# Designing a minibinder against the regulatory protein AsnC

The target was the regulatory protein AsnC from Alphaproteobacteria.

Target sequence: MDGIDQKIIATLRRNARASVSDLALELKISRSTVRSRMERLKSVGDILGYTVVLRGDVFEQPVRGIMMIKIEGKGTQRIVDHLNKMTEVTALHTTNGKWDLIMELGTDTLVHFDDVLRRIRLIDGISASETNLLLSTKRTNEARRNVMLD

Starting binder sequence: MSERAWRRFLRAVERLLRAAERYREENGGDGDFYFELRLSVDEDGNMTLSIYGEASDRRLRRELRRLARRIRREFREAAR

The two are predicted to dock like this:
């Protein structure tokens, strides 16, 4: 991926609906060059696709937190498989050290959040946990759009 | 632990969340504050609570401190 490809991607991150003509004009290259570069970026998997971000997608999980768990014994994959089925678990990571897994949680209400925590703590093999409830995360429209367009 | 006591704890947390949301709305959605509630459960099932908050607005800071004290009190009652 070269400098022209990077400029095409940067423009599409700001406006995914930029036309071939728009890109050609902005980058001062031919339309045929834009087409061939976009085709290549898509075919090699550098561009996977485009999506629509709705207002509801941004505000569906007003109660958010991070939960860390310690696992005793051999059950890590079983626990990971269980957690991946829970829609309230929005991200899941393995880690080294005191904790074995870190997850991001999101729910619509605090009561729902508490219920999720209880259900996770009841999974066999979890020996300890720590949960941070998060409030007031600063963000920008640009940062939200860029993450969602990827 | 009593489910009724735990629900009082959750309601105390909810009061703080509502106060923070009200402040954010009054200030155009861009509030200058931070709140973190940390709940830990150890290998023996013992629970501990930690609360941290910051606000530049003095009135909000006093309100957050009051609400945090209420949350800590309700947690201690629920944890007995």
């Amino acid at each position: 991926m070269d400098g022209i490809d990077q400029k095409i991607i940067a423009t599409l991150r700001r406006n995914a609906r930029a036309s071939v003509s728009d890109l050609a004009l902005e980058l001062k290259i031919s339309r045929s060059t834009v087409r061939s570069r976009m085709e290549r970026l898509k075919s090699v998997g550098d561009i996977l696709g485009y999506t629509v971000v709705l207002r509801g997608d941004v505000f569906e999980q007003p109660v958010r937190g991070i939960m860390m768990i310690k696992i005793e014994g051999k059950g890590t994959q079983r626990i990971v498989d269980h957690l991946n089925k829970m829609t309230e678990v929005t991200a899941l990571h393995t880690t080294n050290g005191k904790w074995d897994l870190i997850m991001e949680l999101g729910t619509d209400t605090l009561v729902h959040f508490d219920d999720v925590l209880r259900r996770i703590r009841l999974i066999d093999g979890i020996s300890a946990s720590e949960t941070n409830l998060l409030l007031s995360t600063k963000r920008t429209n640009e940062a939200r759009r860029n993450v969602m367009l990827d | 632990m009593s489910e009724r006591a735990w629900r009082r704890f959750l309601r105390a947390v909810e009061r703080l969340l509502r106060a923070a949301e009200r402040y954010r709305e009054e200030n155009g959605g861009d509030g200058d504050f931070y709140f973190e509630l940390r709940l830990s459960v150890d290998e023996d099932g013992n629970m501990t609570l930690s609360i941290y908050g910051e606000a530049s607005d003095r009135r909000l800071r006093r309100e957050l401190r009051r609400l945090a004290r209420r949350i800590r009190r309700e947690f201690r009652e629920a944890a007995r």

All structures and binding outcomes described here were predicted by computation, and none was measured in an experiment.

Candidate 1. The L17W/V41T mutations were predicted to compromise affinity for the target. Leu17, in the binder's first helix, had packed against target Leu135. Val41, in its first strand, had packed against target Arg121 and formed a backbone hydrogen bond with Ser129. The mutant could not be placed reliably, so neither the bulky indole nor the polar threonine could be singled out. The starting sequence remained the working design.

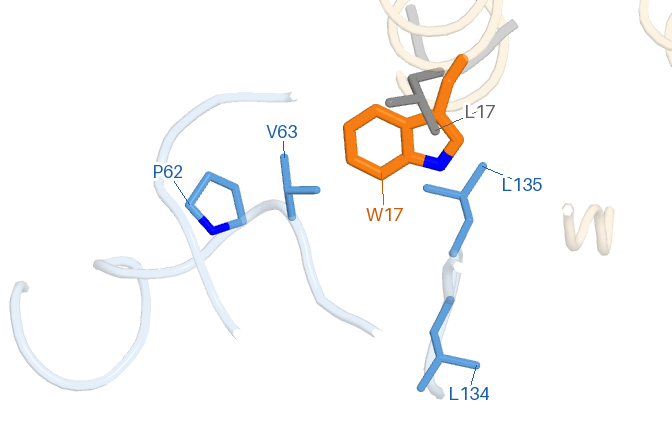
L17W overlaid on the earlier pose near target Val63 and Leu135, with the old side chain gray, the new one orange and target residues blue. Throughout, dashed lines are the polar contacts of just the one model drawn; the text follows the consensus of the predictions, so the two can differ.

Candidate 2. The mutant E3Q/E43I was classified by the prediction as strongly affinity-reducing and was discarded. Binder Glu3 had formed a salt bridge with target Arg118, which neutral glutamine cannot reproduce. Loop residue Glu43 had bonded through its backbone to target Ser127, but lay near the like-charged Glu72. Any relief of that repulsion was apparently insufficient, and no dependable complex emerged.

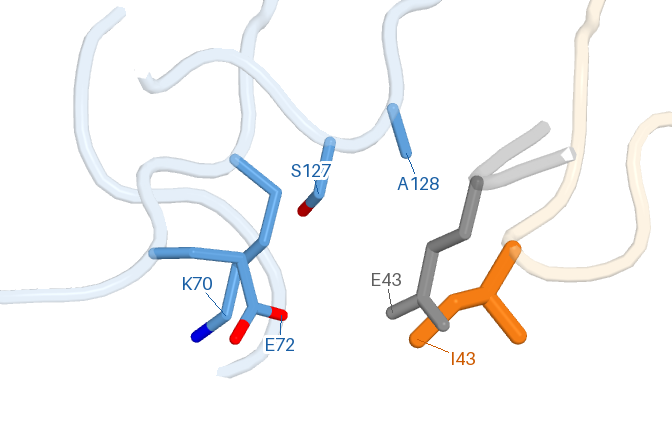
E43I beside target Glu72, Ser127 and Ala128.

Candidate 3. Introduced into this binder, F33D/E36V/S40R was a neutral change for predicted binding and was not kept. The pose shifted. Asp33 lost the phenylalanine's packing against target Leu135 and Ser136, and Val36 exchanged a hydrogen bond to target Asn132 for marginal contact. Arg40 replaced a hydrogen bond to target Glu130 with a salt bridge, although it approached the positive Lys98. Gains and losses may have cancelled.

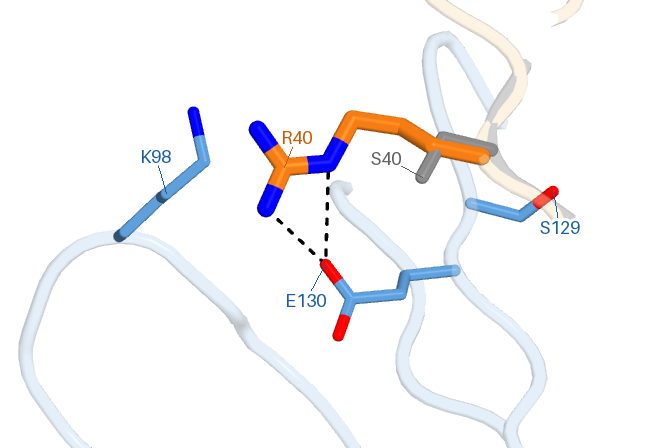
S40R with target Lys98, Ser129 and Glu130.

Candidate 4. R7V/R38I/S40N in the binder greatly weakened predicted binding, leaving no credible pose, and was rejected. Arg7 had made no lasting target contact. On the first strand, however, Arg38 had packed against target Glu130 and Asn132 and formed a salt bridge with Glu130, to which Ser40 also hydrogen-bonded. Losing the positive partner of this acid was a plausible cause.

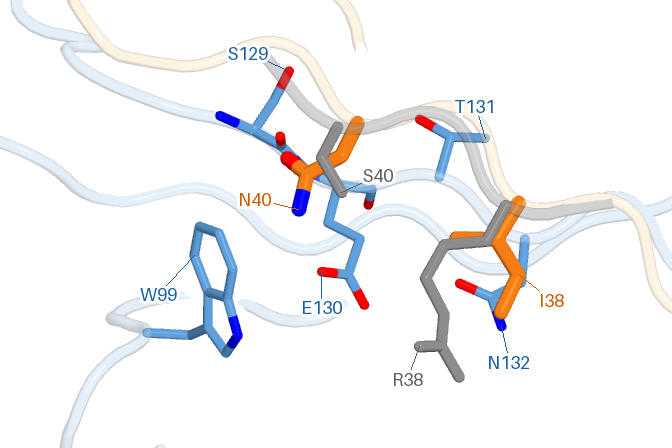
R38I and S40N overlaid on the earlier pose near target Glu130 and Asn132.

Candidate 5. The L10V/L17D mutations were predicted to compromise affinity severely and were dropped. Both leucines lay on the binder's first helix, Leu10 against target Leu110 and Asp114, and Leu17 against Leu135. The new placement was uncertain, but valine has less reach than leucine, and aspartate would bring a short, charged side chain to a hydrophobic surface.

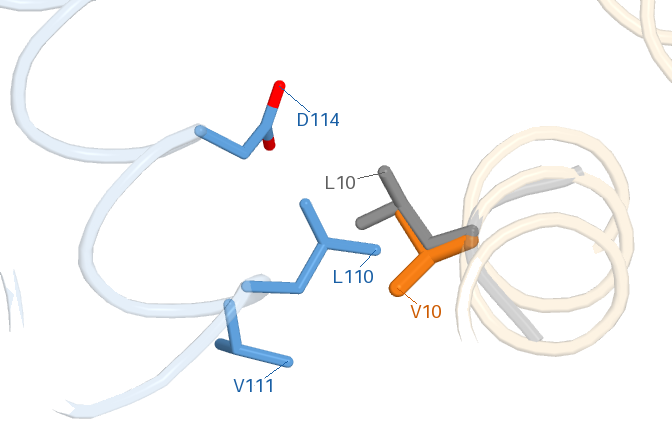
L10V overlaid on the earlier pose near target Leu110, Val111 and Asp114.

Candidate 6. The mutant L16K/R38P/S40E fell in the strongly affinity-reducing class, with no trustworthy predicted pose, and was set aside. Binder Leu16 had not engaged the target consistently. Proline removed the charge that paired Arg38 with target Glu130 and probably distorted the strand, while Glu40 put an acid where serine had hydrogen-bonded to that same glutamate.

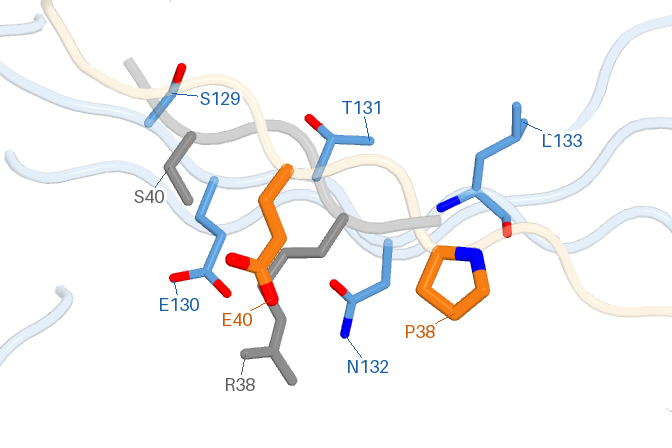
R38P and S40E beside the target strand from Ser129 to Leu133.

Candidate 7. Introduced together, L10Y/V13Y/S40Y was a major setback for predicted binding and was not adopted. Binder Leu10 and Val13 had both rested on target Leu110, and Ser40 had contacted Glu130. Large aromatic rings may have crowded these sites, although without a reliable model of the complex, no particular clash could be established.

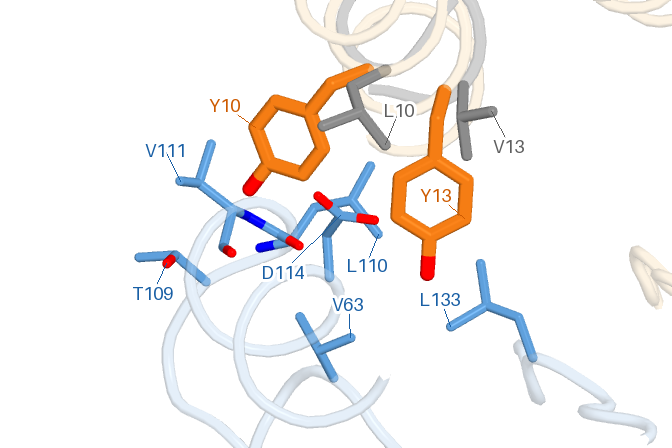
V13Y and L10Y overlaid on the earlier pose near target Leu110, Asp114 and Leu133.

Candidate 8. L17A/R38Y in the binder sharply weakened computed binding and left its position unresolved. Alanine removed most of the side chain that had packed against target Leu135, and tyrosine could not supply the salt bridge to target Glu130. Either loss could have been responsible, and the working design stayed unchanged.

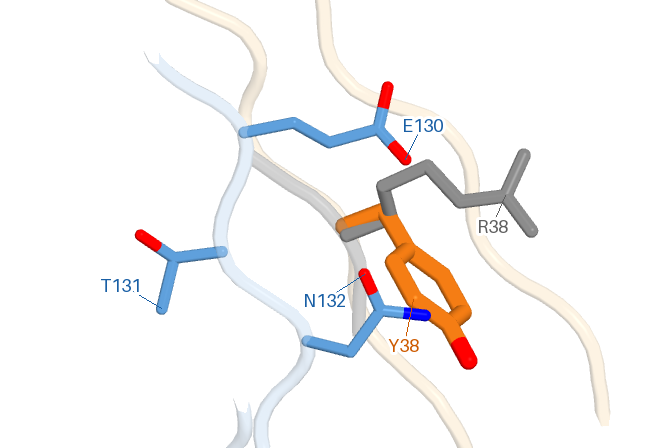
R38Y overlaid on the earlier pose near target Glu130, Thr131 and Asn132.

Candidate 9. The R7K/L37P/V41I mutations were predicted to compromise affinity heavily, gave no convincing pose and were discarded. The conservative change at binder position 7 involved no stable contact, whereas Ile41 added bulk where valine had met target Arg121. Proline was the likeliest cause: Leu37 had paired with the backbone of target Leu133, and proline lacks the amide hydrogen used in strand pairing.

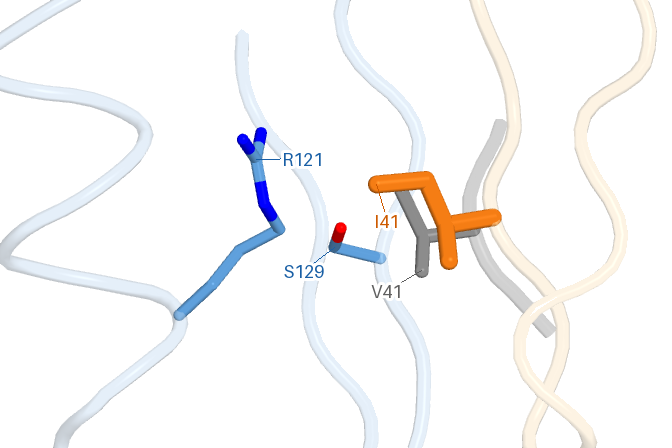
V41I overlaid on the earlier pose near target Arg121 and Ser129.

Candidate 10. For the mutant D30S/R38E/E43F, the predicted classification was strongly affinity-reducing, and it was rejected. Binder Asp30 had only grazed target Lys138, and Phe43 introduced a large ring at the contact with Ser127. Glu38 reversed the charge facing target Glu130, presumably turning attraction into repulsion. No pose was firm enough to confirm this.

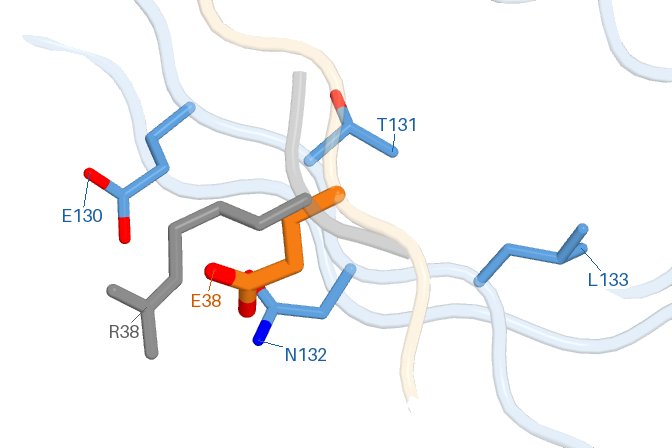
R38E overlaid on the earlier pose beside target Glu130 through Leu133.

Candidate 11. In this binder, L16F/F35H was a large setback for predicted binding and was not retained. Phe35, on the first strand, had packed against target Leu135, while Leu16 had no persistent contact. A polar imidazole may have suited that leucine poorly, or the larger residue at position 16 may have disturbed the binder's own packing. The complex could not be modelled with confidence.

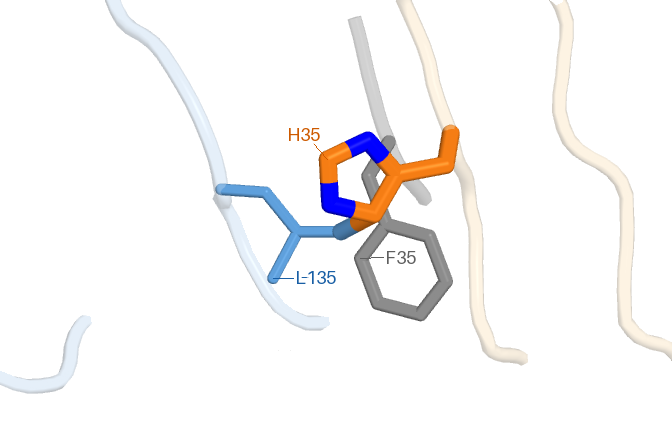
F35H beside target Leu135.

Candidate 12. L17R/E36V in the binder strengthened predicted binding and became the working design. Arg17 preserved the packing against target Leu135 and also reached Val63, probably because arginine offers a long aliphatic stem while its charge can remain exposed. Val36 packed against target Asn132 in place of the glutamate's hydrogen bond. Binder Arg38 now hydrogen-bonded to Asn132, and Leu16 gained contact with Leu135. Neither mutation was tested alone.

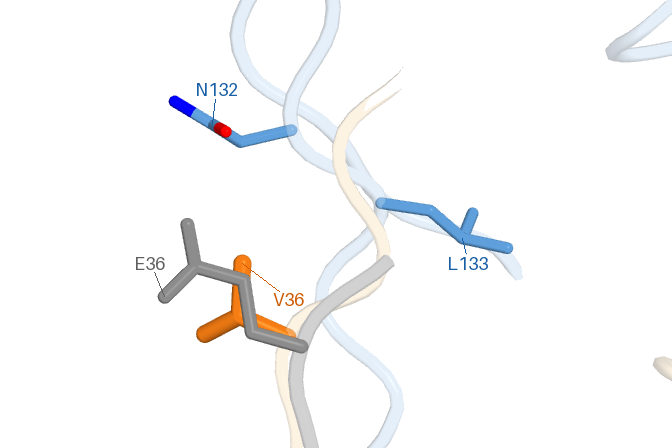
E36V beside target Asn132 and Leu133.

Candidate 13. The A20L/F33D mutations were predicted to boost affinity and were carried forward. On the binder's first helix, Ala20 had scarcely reached target Leu135, whereas the longer leucine packed against it. Asp33 gave up the phenylalanine's contact with target Ser136 without forming a stable replacement, and binder Phe35 lost a backbone hydrogen bond to Leu135. The added hydrophobic packing may have outweighed these losses.

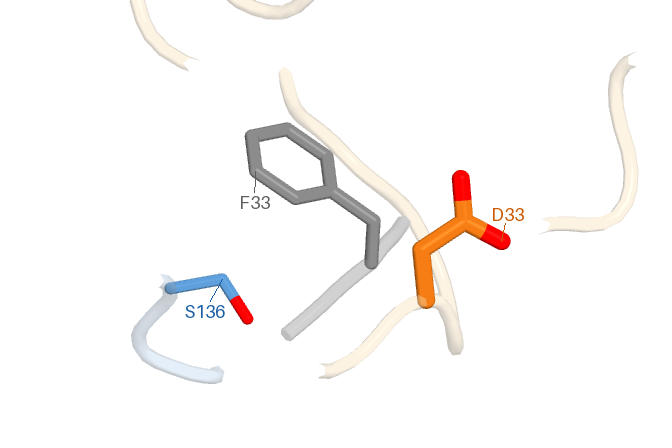
F33D beside target Ser136.

Candidate 14. The mutant F35A/S40R/E43A was classified as affinity-enhancing in the prediction and became the working design. Ala35 traded side-chain packing on target Leu135 for a restored backbone hydrogen bond. Arg40 formed a salt bridge with target Glu130 despite the nearby Lys98. Ala43 removed the acid near target Glu72 and both packed against Ser127 and bonded to its backbone.

Elsewhere, binder Arg24 packed against target Thr137, Asp33 bonded to its backbone, and Arg17 renewed contact with Val63. The small alanines may have let the paired strands settle more closely, but the credit belonged to the combination.

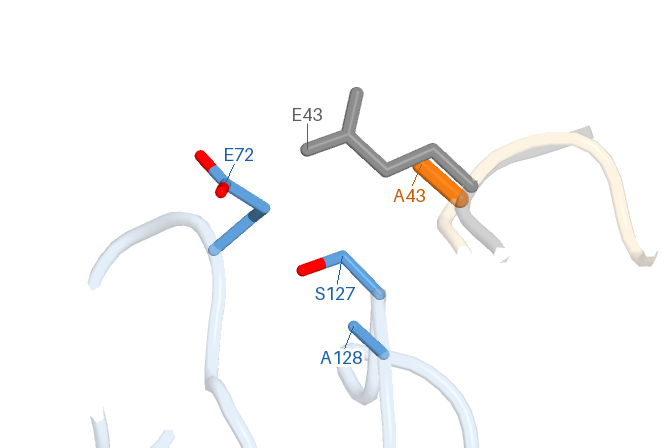
E43A with target Glu72, Ser127 and Ala128.

Candidate 15. Introduced into the working design, E3S/L37I was neutral for predicted binding and was not kept. Ser3 lost the salt bridge to target Arg118. Ile37, whose branched side chain suits a strand, retained the backbone bond to target Leu133 and packed against Leu133 and Leu135, while binder Ala35 also gained packing on Leu135. Either the salt bridge mattered little or the new contacts compensated for it.

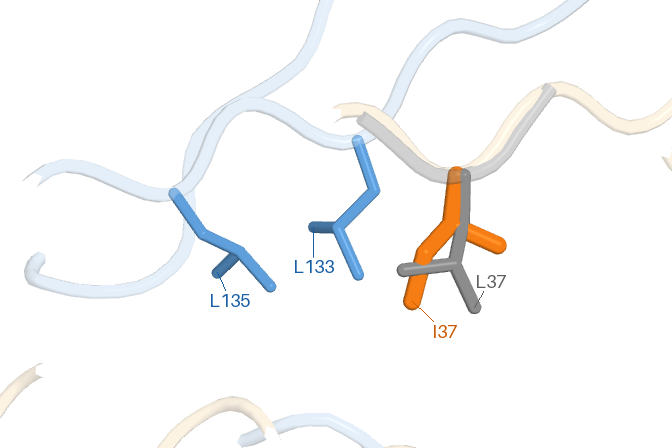
L37I with target Leu133 and Leu135.

Candidate 16. A35P/L37Y/Y52F in the binder greatly weakened predicted binding, yielded no reliable pose and was dropped. Ala35 and Leu37 had paired with the backbones of target Leu135 and Leu133, respectively. Proline probably interrupted that pairing, and tyrosine may have been too large. Tyr52, on the binder's second strand, had made no sustained target contact.

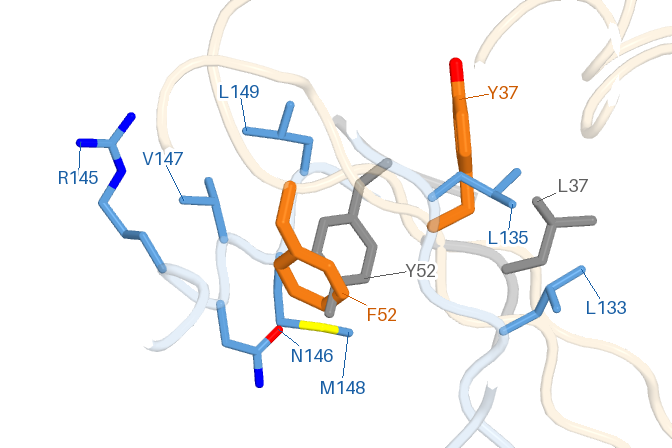
L37Y and Y52F overlaid on the earlier pose, with target Leu133, Leu135 and Arg145 through Leu149.

Candidate 17. The Y34W/D42E mutations were predicted to compromise affinity and were rejected. Trp34 only brushed target Ser136, against which tyrosine had packed, and Glu42 remained as peripheral as the aspartate. Binder Arg24 left target Thr137, bonded to Ser136 and approached the like-charged Lys138. Although binder Gly31 gained a hydrogen bond to Lys138, Asp33 lost its backbone pairing with Thr137 and Arg17 lost Val63. The larger ring may have unsettled this end of the interface.

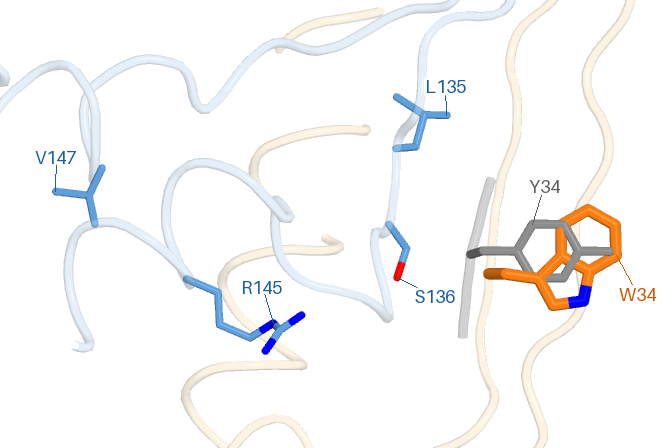
Y34W near target Leu135, Ser136, Arg145 and Val147.

Candidate 18. The mutant V13L/L39M/S50G was predicted to be strongly affinity-reducing and was discarded. Leu13 extended its packing from target Leu110 to Leu133 and Leu135, Met39 kept the backbone bond to Thr131, and position 50 still made no stable contact. Other helix contacts appeared, but binder Leu10 lost Leu110, Asp32 lost its salt bridge to Lys138, and Asp33 lost packing on Thr137. These exchanges did not clearly explain so large a decline; glycine may also have destabilized the binder's second strand.

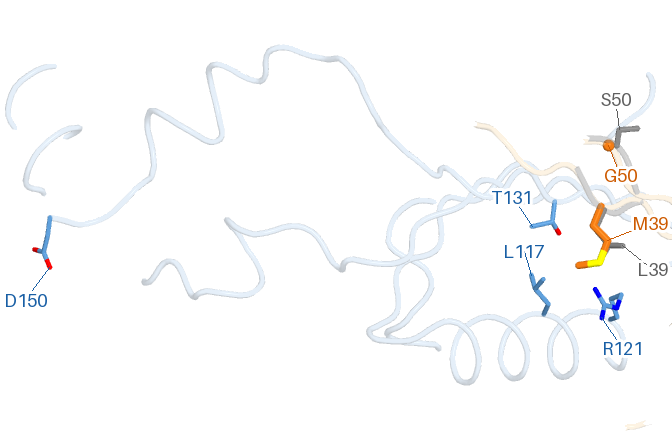
L39M and S50G with target Leu117, Arg121, Thr131 and Asp150.

Candidate 19. In the working design, R24D/G29A was a setback for predicted binding and was not adopted. Asp24 exchanged the arginine's packing on target Thr137 for a salt bridge to Lys138, while Ala29 remained at the fringe. Binder Asp33 also turned to Lys138 and lost its backbone bond to Thr137. Asp32 lost its own bridge to Lys138, and Arg17 left Val63. The new charge pairs apparently did not repay the contacts they displaced.

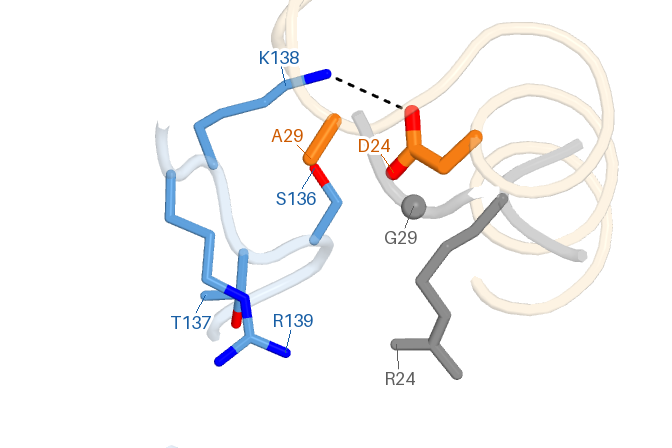
R24D and G29A beside target Ser136 through Arg139.

The best design overall was candidate 14, which carried L17R/A20L/F33D/F35A/E36V/S40R/E43A. Its interface was modelled with confidence, and its predicted binding was far better than that of the starting binder.

Final binder sequence: MSERAWRRFLRAVERLRRALERYREENGGDGDDYAVLRLRVDADGNMTLSIYGEASDRRLRRELRRLARRIRREFREAAR

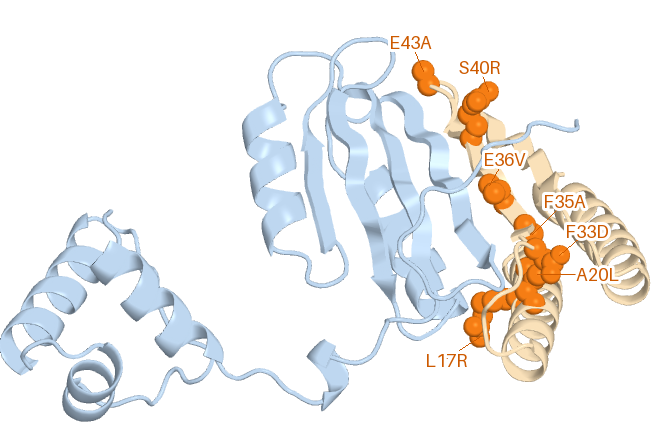
The final complex, with the target pale blue, the binder pale orange and side chains differing from the start shown as orange spheres.

The predictions favored a binder that paired edge to edge with the target strand from Ser127 to Leu135, using the backbones of binder positions 35, 37, 39, 41 and 43. Alanine suited positions 35 and 43, leucine or isoleucine suited 37, and Val41 packed against target Arg121. On the same strand, the favored side chains were valine at 36, against target Asn132 and Leu134, and arginines at 38 and 40, facing Glu130.

On the binder helix, the predictions favored Leu10 and Val13 against target Leu110, Trp6 against Asp114, and the long side chains of Arg17 and Leu20 over Leu135. The salt bridge from binder Glu3 to target Arg118 appeared replaceable. At the far end, the preferred arrangement kept binder Tyr34 on target Ser136, Tyr23, Arg24 and Asp33 on Thr137, and Asp32 paired with Lys138.

The predictions disfavored candidates with proline in the pairing strand, any tested replacement of Arg38, an acid at position 40, bulky hydrophobic residues at 43, tyrosines at 10 and 13, or alanine, aspartate or tryptophan at 17. They also disfavored both candidates that broke the backbone bond to target Thr137, despite new contacts with Lys138. Because every candidate combined mutations, these preferences were inferences about each position rather than isolated effects.